Designing a minibinder against an ABM domain-containing protein

A tryptophan on a helix is the most distinctive residue of this site on the target, an ABM domain-containing protein. Near it lie a second helix rich in leucine and valine and a loop carrying an isoleucine and an arginine. The binder has 80 residues. All structures and binding outcomes here are computed predictions, with no assay behind them.

Target sequence: MLGPRHRRARDGVAFAVVIEVDNSREDPEEGRRGLREELLPVLRGLPGFQSAQLMAAHERGLGFACVVFATREQAEELAGWFTVGAVIRPGVTVVRNEVIEVVASA

Starting binder: SEEERIIEEDLREAYGIVRRLRERGNLEHAERAERKARKQERIYREYRRTGIPPVEEVAEGAREVLLTLRLIDYFYPGAV

Predicted starting complex, target first:
Amino acid sequence: MLGPRHRRARDGVAFAVVIEVDNSREDPEEGRRGLREELLPVLRGLPGFQSAQLMAAHERGLGFACVVFATREQAEELAGWFTVGAVIRPGVTVVRNEVIEVVASA
Amino acid sequence: SEEERIIEEDLREAYGIVRRLRERGNLEHAERAERKARKQERIYREYRRTGIPPVEEVAEGAREVLLTLRLIDYFYPGAV
């Protein structure tokens, strides 16, 4: 076991929070800065965190996040803070929010 | 101790976030955030009374609460 609050990667089934946002009205530079400098450091400290891919294509109004946790409960805890249709940042609205089993990764 | 001081600082900041969420009118998230902070505060009080669980575990828990709340603070900067 890697530590009291962490699960080893690949020891069992993992769960991803998959969130799609409409970011068409977001300032792209501020959006990228916020994801890199504000959000990612916080995500890395959450219980059960394994990995995150934070993706944005502002010219298409698309933002997408896949944040992987060791257990479904941990993933559901994060997902539970977001409601489809909510404006979560200036110019960013949640379009989709799902917890999905990770069946393979590399 | 230094660990105890850090735990108390983390909990204090967590409650600061709860207050900010309330001031923004985000009462649902503020209430949920407060429940998380209060649960961790109960764990810290039990640690102070009994020494259980080990202080490192209590510190990890308090930090995890703070980080969760910082995430919500980042995502909900104002009333909708």

In the starting model, the binder surrounds that tryptophan, W81, with H29 and R32 from its second helix, T68 and I72 from its third, and Y76 from the following loop. Binder K36 forms a salt bridge with target E77. The third helix also lays L67, L71, Y74 and F75 across a largely hydrophobic surface running from target L46 past L39 to I88 and R89. Each design below is made from the incumbent, meaning the best design so far, and compared with it.

1. With R32N and F75M, predicted affinity is lower. N32 still touches target W81 but loses arginine's hydrogen bond to the G80 backbone. M75 keeps target F82 and I88 while giving up L39 and R89, and binder L71 also loses L39. Either change could be responsible.

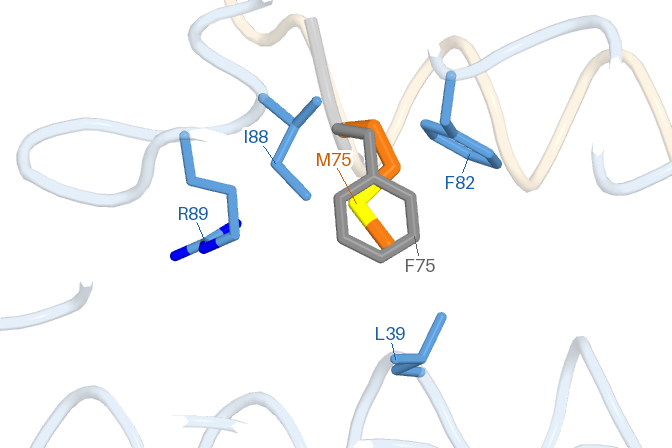
F75M beside target L39, F82, I88 and R89, with the old side chain gray, the new one orange and target residues blue. In every panel, a dashed line is a polar contact in that particular model; the text follows the consensus of the predictions, so the two can differ.

2. R32N alone is predicted to weaken binding. Again the contact with target W81 survives, and both the packing and the hydrogen bond to G80 disappear. Asparagine can donate hydrogen bonds, but it is probably too short to reach this backbone.

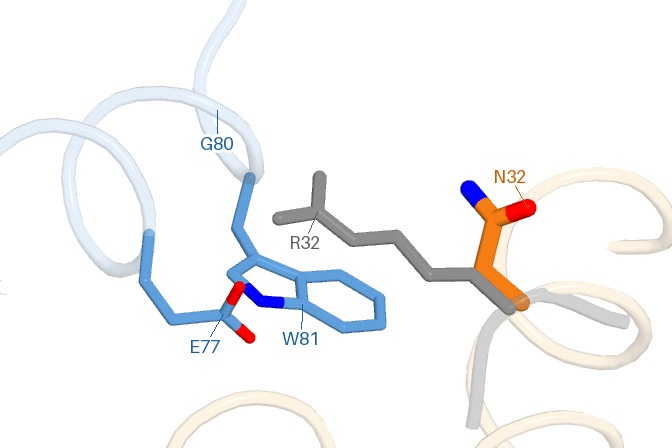
R32N with target E77, G80 and W81.

3. Combining R32K, K36D and E60S gives a design that is inferior by the score. K32 keeps the positive charge but not the bond to target G80. D36 loses the salt bridge to target E77, whose charge it now shares, and binder L71 loses target F82. Position 60 has no steady contact either way, so the lost polar links are the likelier cause.

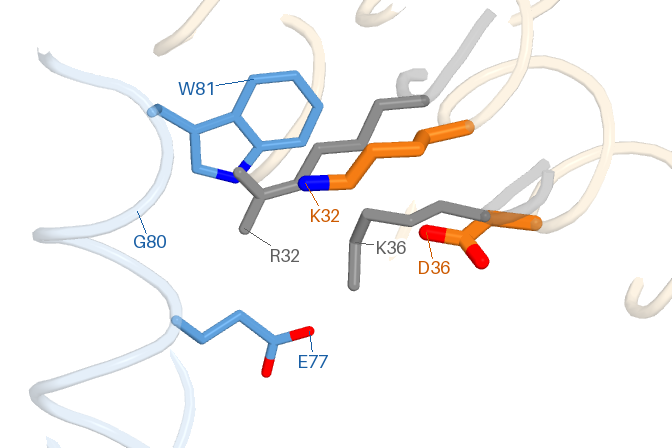
R32K and K36D near target E77, G80 and W81.

4. E57Y and L67Y together increase predicted affinity, and both are carried forward. Y57 only grazes target G3 and P4. Y67 lies against target V42 and G45, where leucine met G45 and L46. Elsewhere, binder P77 gains target R89 and binder L71 loses L39. Neither tyrosine can be credited separately.

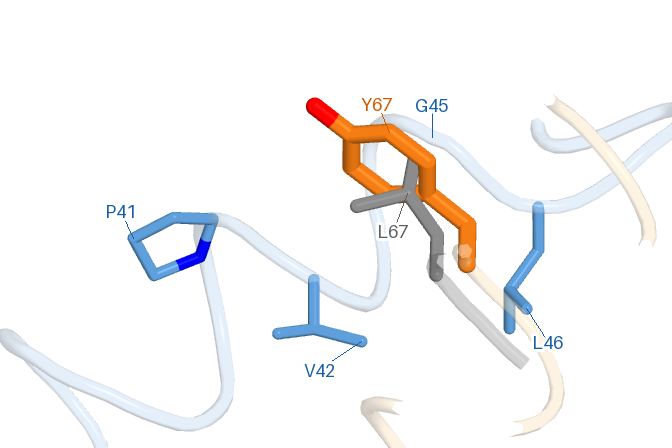
L67Y against target P41, V42, G45 and L46.

5. With Y67I, L71I and Y74F, the modelled interface improves, making this the incumbent. I67 covers target V42, G45 and L46. I71 trades target L78 and F82 for L39 and L46, keeping V42 and L43. F74 retains the tyrosine's contacts, including a backbone hydrogen bond to target R89, so the hydroxyl looks dispensable. Together these nonpolar side chains plausibly fit the aliphatic surface better.

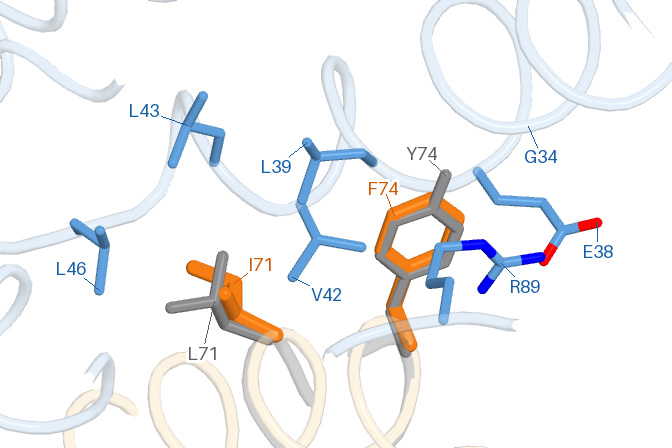
Y74F and L71I among target E38, L39, V42, L43, L46 and R89.

6. Q40M, E60K and I72M make the design far inferior by the score, and it cannot be placed reliably on the target. Of the replaced residues, only I72 has a steady contact, with target W81. Disturbed packing there is a reasonable guess, but there are no trustworthy new contacts to check it against.

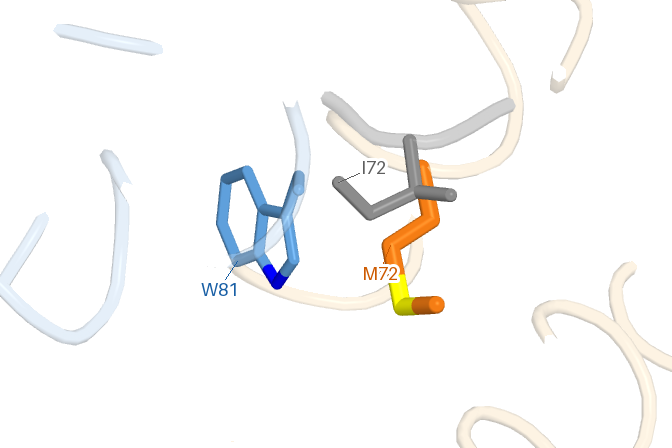
I72M next to target W81.

7. Under R32Y and F74W, predicted affinity decreases sharply, and the binder's position becomes uncertain. In the incumbent, R32 bonds to the target G80 backbone and also forms a salt bridge with E77, which tyrosine cannot do. F74 fits against target G34, E38, L39 and R89, where tryptophan may be too bulky.

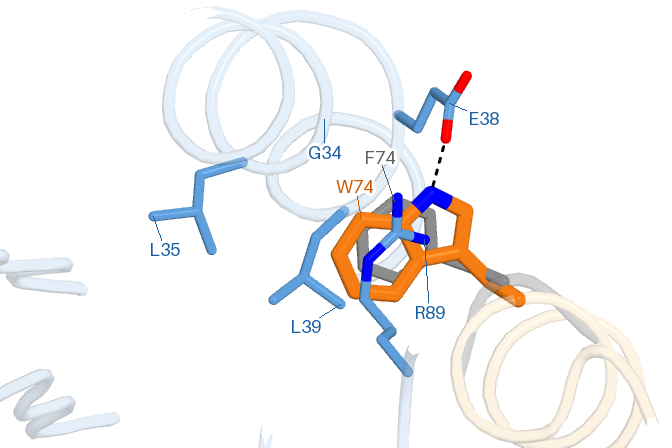
F74W with target G34, L35, E38, L39 and R89.

8. R32W, F75W and P77E are predicted to weaken binding greatly, and no dependable complex emerges. The design removes the arginine that reaches target G80 and E77, enlarges the ring lodged among L39, F82, I88 and R89, and replaces a proline that skims the target loop. The damage cannot be divided among them.

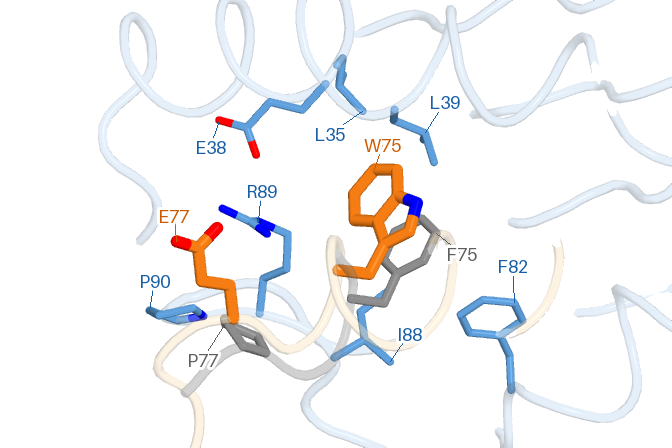
F75W and P77E, laid onto the earlier design's pose, near target L39, F82, I88, R89 and P90.

9. Y57P leaves predicted affinity about the same, so the incumbent stays. Neither residue makes steady contact with the target. Proline often disrupts helices, but this position is near the start of the third helix, where it is usually easier to accommodate.

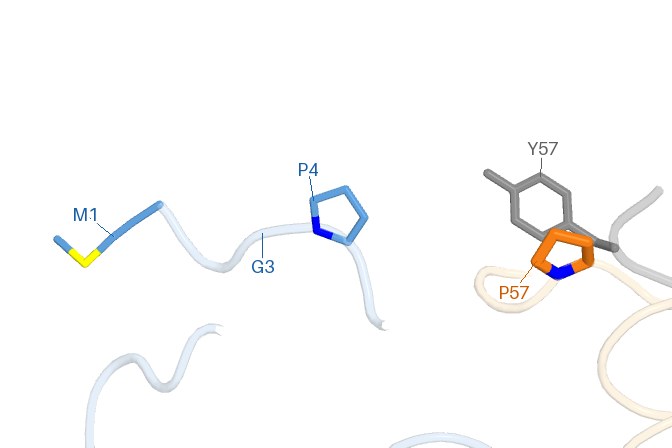
Y57P with target M1, G3 and P4.

10. With K36A and I67V, the modelled interface deteriorates badly. A36 loses both the salt bridge to target E77 and a contact with W81, whereas V67 meets the same residues as isoleucine. That points toward the lysine, although the smaller valine may also fit less snugly. New contacts, including a salt bridge from binder E64 to target R5, do not compensate.

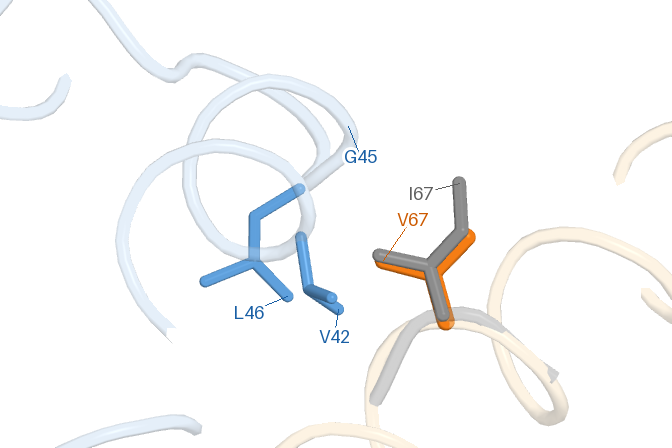
I67V against target V42, G45 and L46.

11. E64L plus L69E is far inferior by the score, with no reliable placement of the binder. In the incumbent, E64 rests against target P47 and L69 against W81. Putting a carboxylate into the packing around the tryptophan could be costly, though the pair does not isolate that effect.

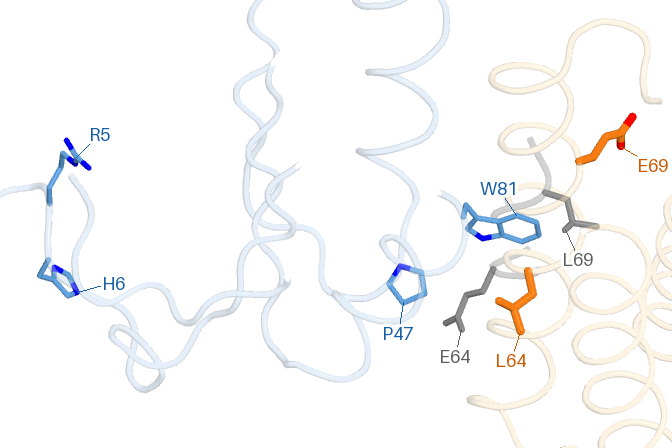
E64L and L69E with target R5, H6, P47 and W81.

12. Predicted affinity is much lower with I67Y and Y76V. Y67 keeps isoleucine's target partners, while V76 loses the hydrogen bond to the target W81 backbone and only brushes I88. Since an earlier incumbent carries tyrosine at 67, the loss of Y76 is the stronger suspect.

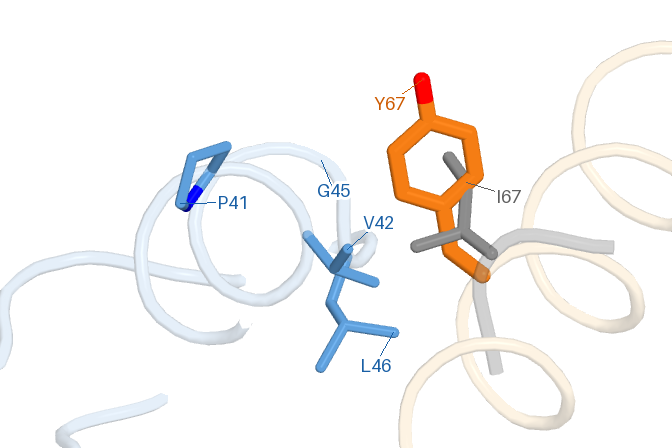
I67Y beside target P41, V42, G45 and L46.

13. K36R, E64D and F74I decrease predicted affinity. R36 preserves the salt bridge to target E77 but leaves W81, and D64 still meets P47. I74 keeps the backbone hydrogen bond to target R89 and touches E38 and V42, yet no longer packs against G34, L39 or R89. Losing the ring's broad coverage may explain the result.

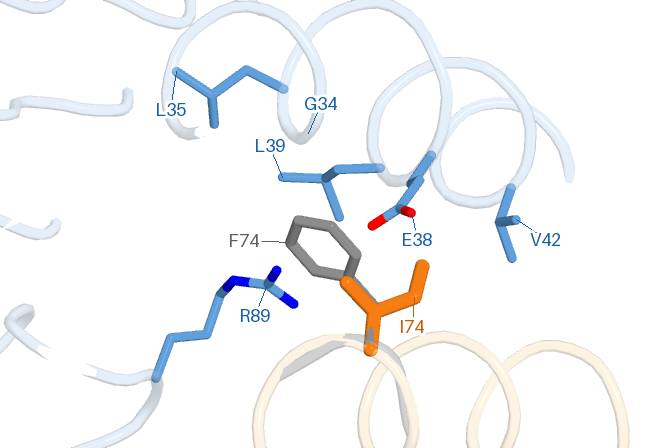
F74I among target G34, E38, L39, V42 and R89.

14. F75Y on its own is predicted to weaken binding severely. Tyrosine touches the same target residues, L39, F82, I88 and R89, while binder I71 gains target L78 and binder R70 loses V42. These shifts hardly explain so large a drop. One possibility is that the added hydroxyl is crowded, or buried without a hydrogen-bond partner.

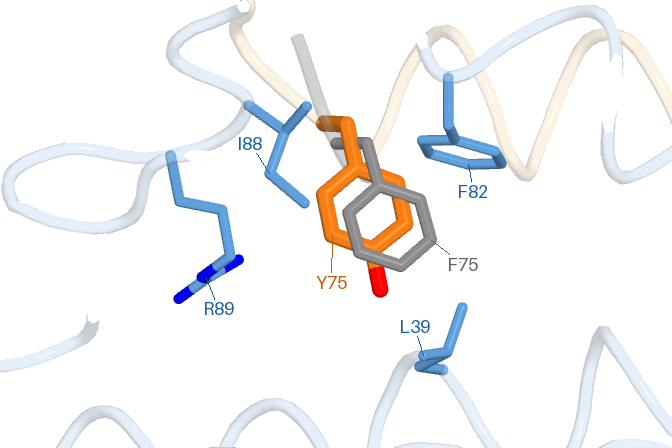
F75Y with target L39, F82, I88 and R89.

15. H29I is superior by the score and joins the incumbent. Histidine at this stage both touches target W81 and hydrogen-bonds to its backbone. Isoleucine keeps only the packing, and binder A33 now reaches W81 too. A closer nonpolar fit around the tryptophan apparently outweighs the lost bond.

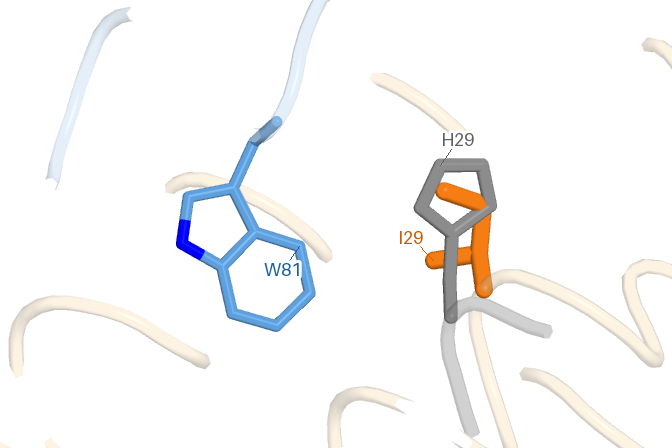
H29I beside target W81.

16. P77S makes no appreciable difference to predicted affinity and is not carried forward. Proline's contact with target R89 disappears, and serine forms no steady replacement. This contact at the edge of the site seems to contribute little.

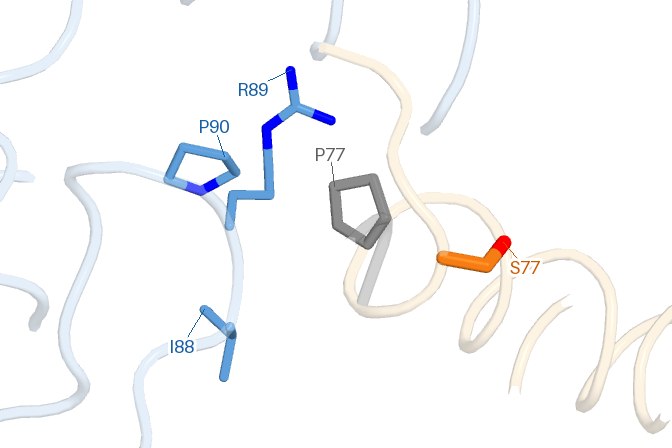
P77S near target I88, R89 and P90.

17. With I29F and P77E, the modelled interface deteriorates markedly. F29 still touches target W81, but binder A33 no longer does, and the new glutamate loses proline's contact with target R89. Serine sheds that same contact harmlessly, so excess bulk at 29 or the new charge at 77 is a likelier cause.

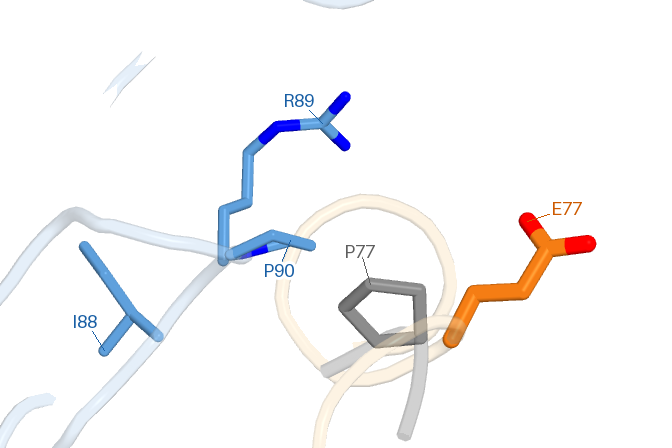
P77E near target I88, R89 and P90.

18. I29V with Y76L gives far lower predicted affinity. V29 remains against target W81. L76 keeps contact with target I88 and gains a backbone-to-backbone hydrogen bond with it, but the bond to W81 is gone, and binder R32 stops packing against G80. As in design 12, Y76 seems important, although a second change again clouds the reading.

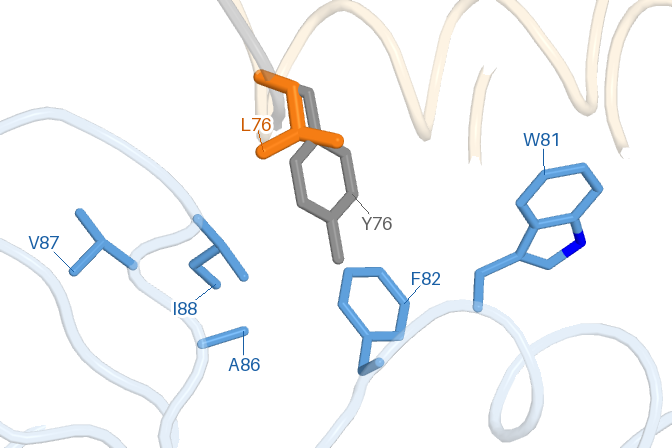
Y76L with target W81, F82, A86, V87 and I88.

19. Predicted affinity decreases with F75V. Valine reaches only target F82, losing L39, I88 and R89, and binder R70 loses target V42. The small side chain probably leaves empty much of the space that phenylalanine fills.

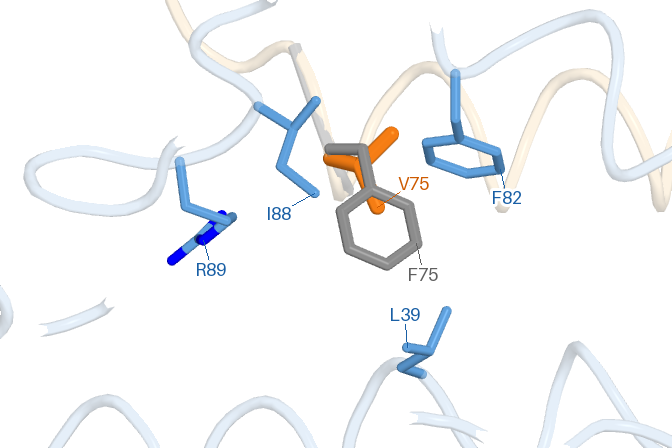
F75V among target L39, F82, I88 and R89.

The best design overall is design 15, which differs from the start by H29I, E57Y, L67I, L71I and Y74F. It is far superior to the starting binder by the score, and its interface is predicted with confidence.

Final binder: SEEERIIEEDLREAYGIVRRLRERGNLEIAERAERKARKQERIYREYRRTGIPPVEYVAEGAREVLITLRIIDFFYPGAV

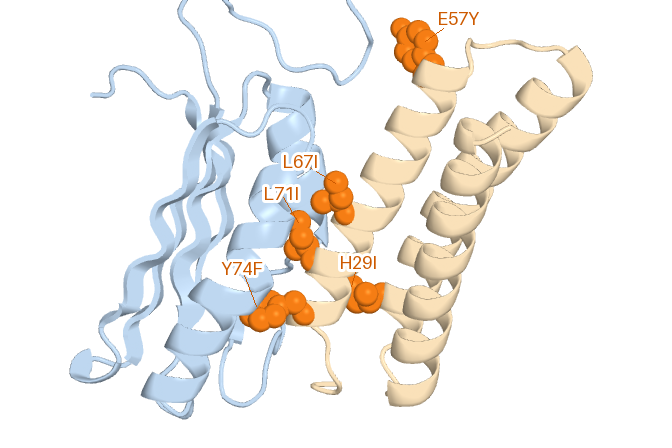
The whole final complex, with the target pale blue, the binder pale orange and side chains that differ from the start as orange spheres.

The predictions favor a binder that encloses target W81 in compact, mostly nonpolar side chains, here I29, A33, T68, L69 and I72. Isoleucine at 29 is the only improvement traced to a single change. Designs with phenylalanine or valine there, glutamate at 69 or methionine at 72 fare much worse, though always alongside other changes.

Across the target's hydrophobic surface, they favor isoleucine at binder positions 67 and 71 with phenylalanine at 74, a combination that arrives as a set. Position 75 has the clearest requirement, a plain phenyl ring: valine lowers predicted affinity and tyrosine lowers it greatly. Designs with tryptophan at 74 or 75 also do badly.

Around that core, the favored polar links are binder R32 to the target G80 backbone, binder K36 to target E77, and binder Y76 to the target W81 backbone. Only R32 is tested alone, but every design that shortens one of these side chains is inferior by the score. Binder positions 57 and 77 are more forgiving, accepting proline and serine respectively. For high predicted affinity, keep the reach of the three polar side chains, and avoid adding polarity or much bulk to the packed core between them.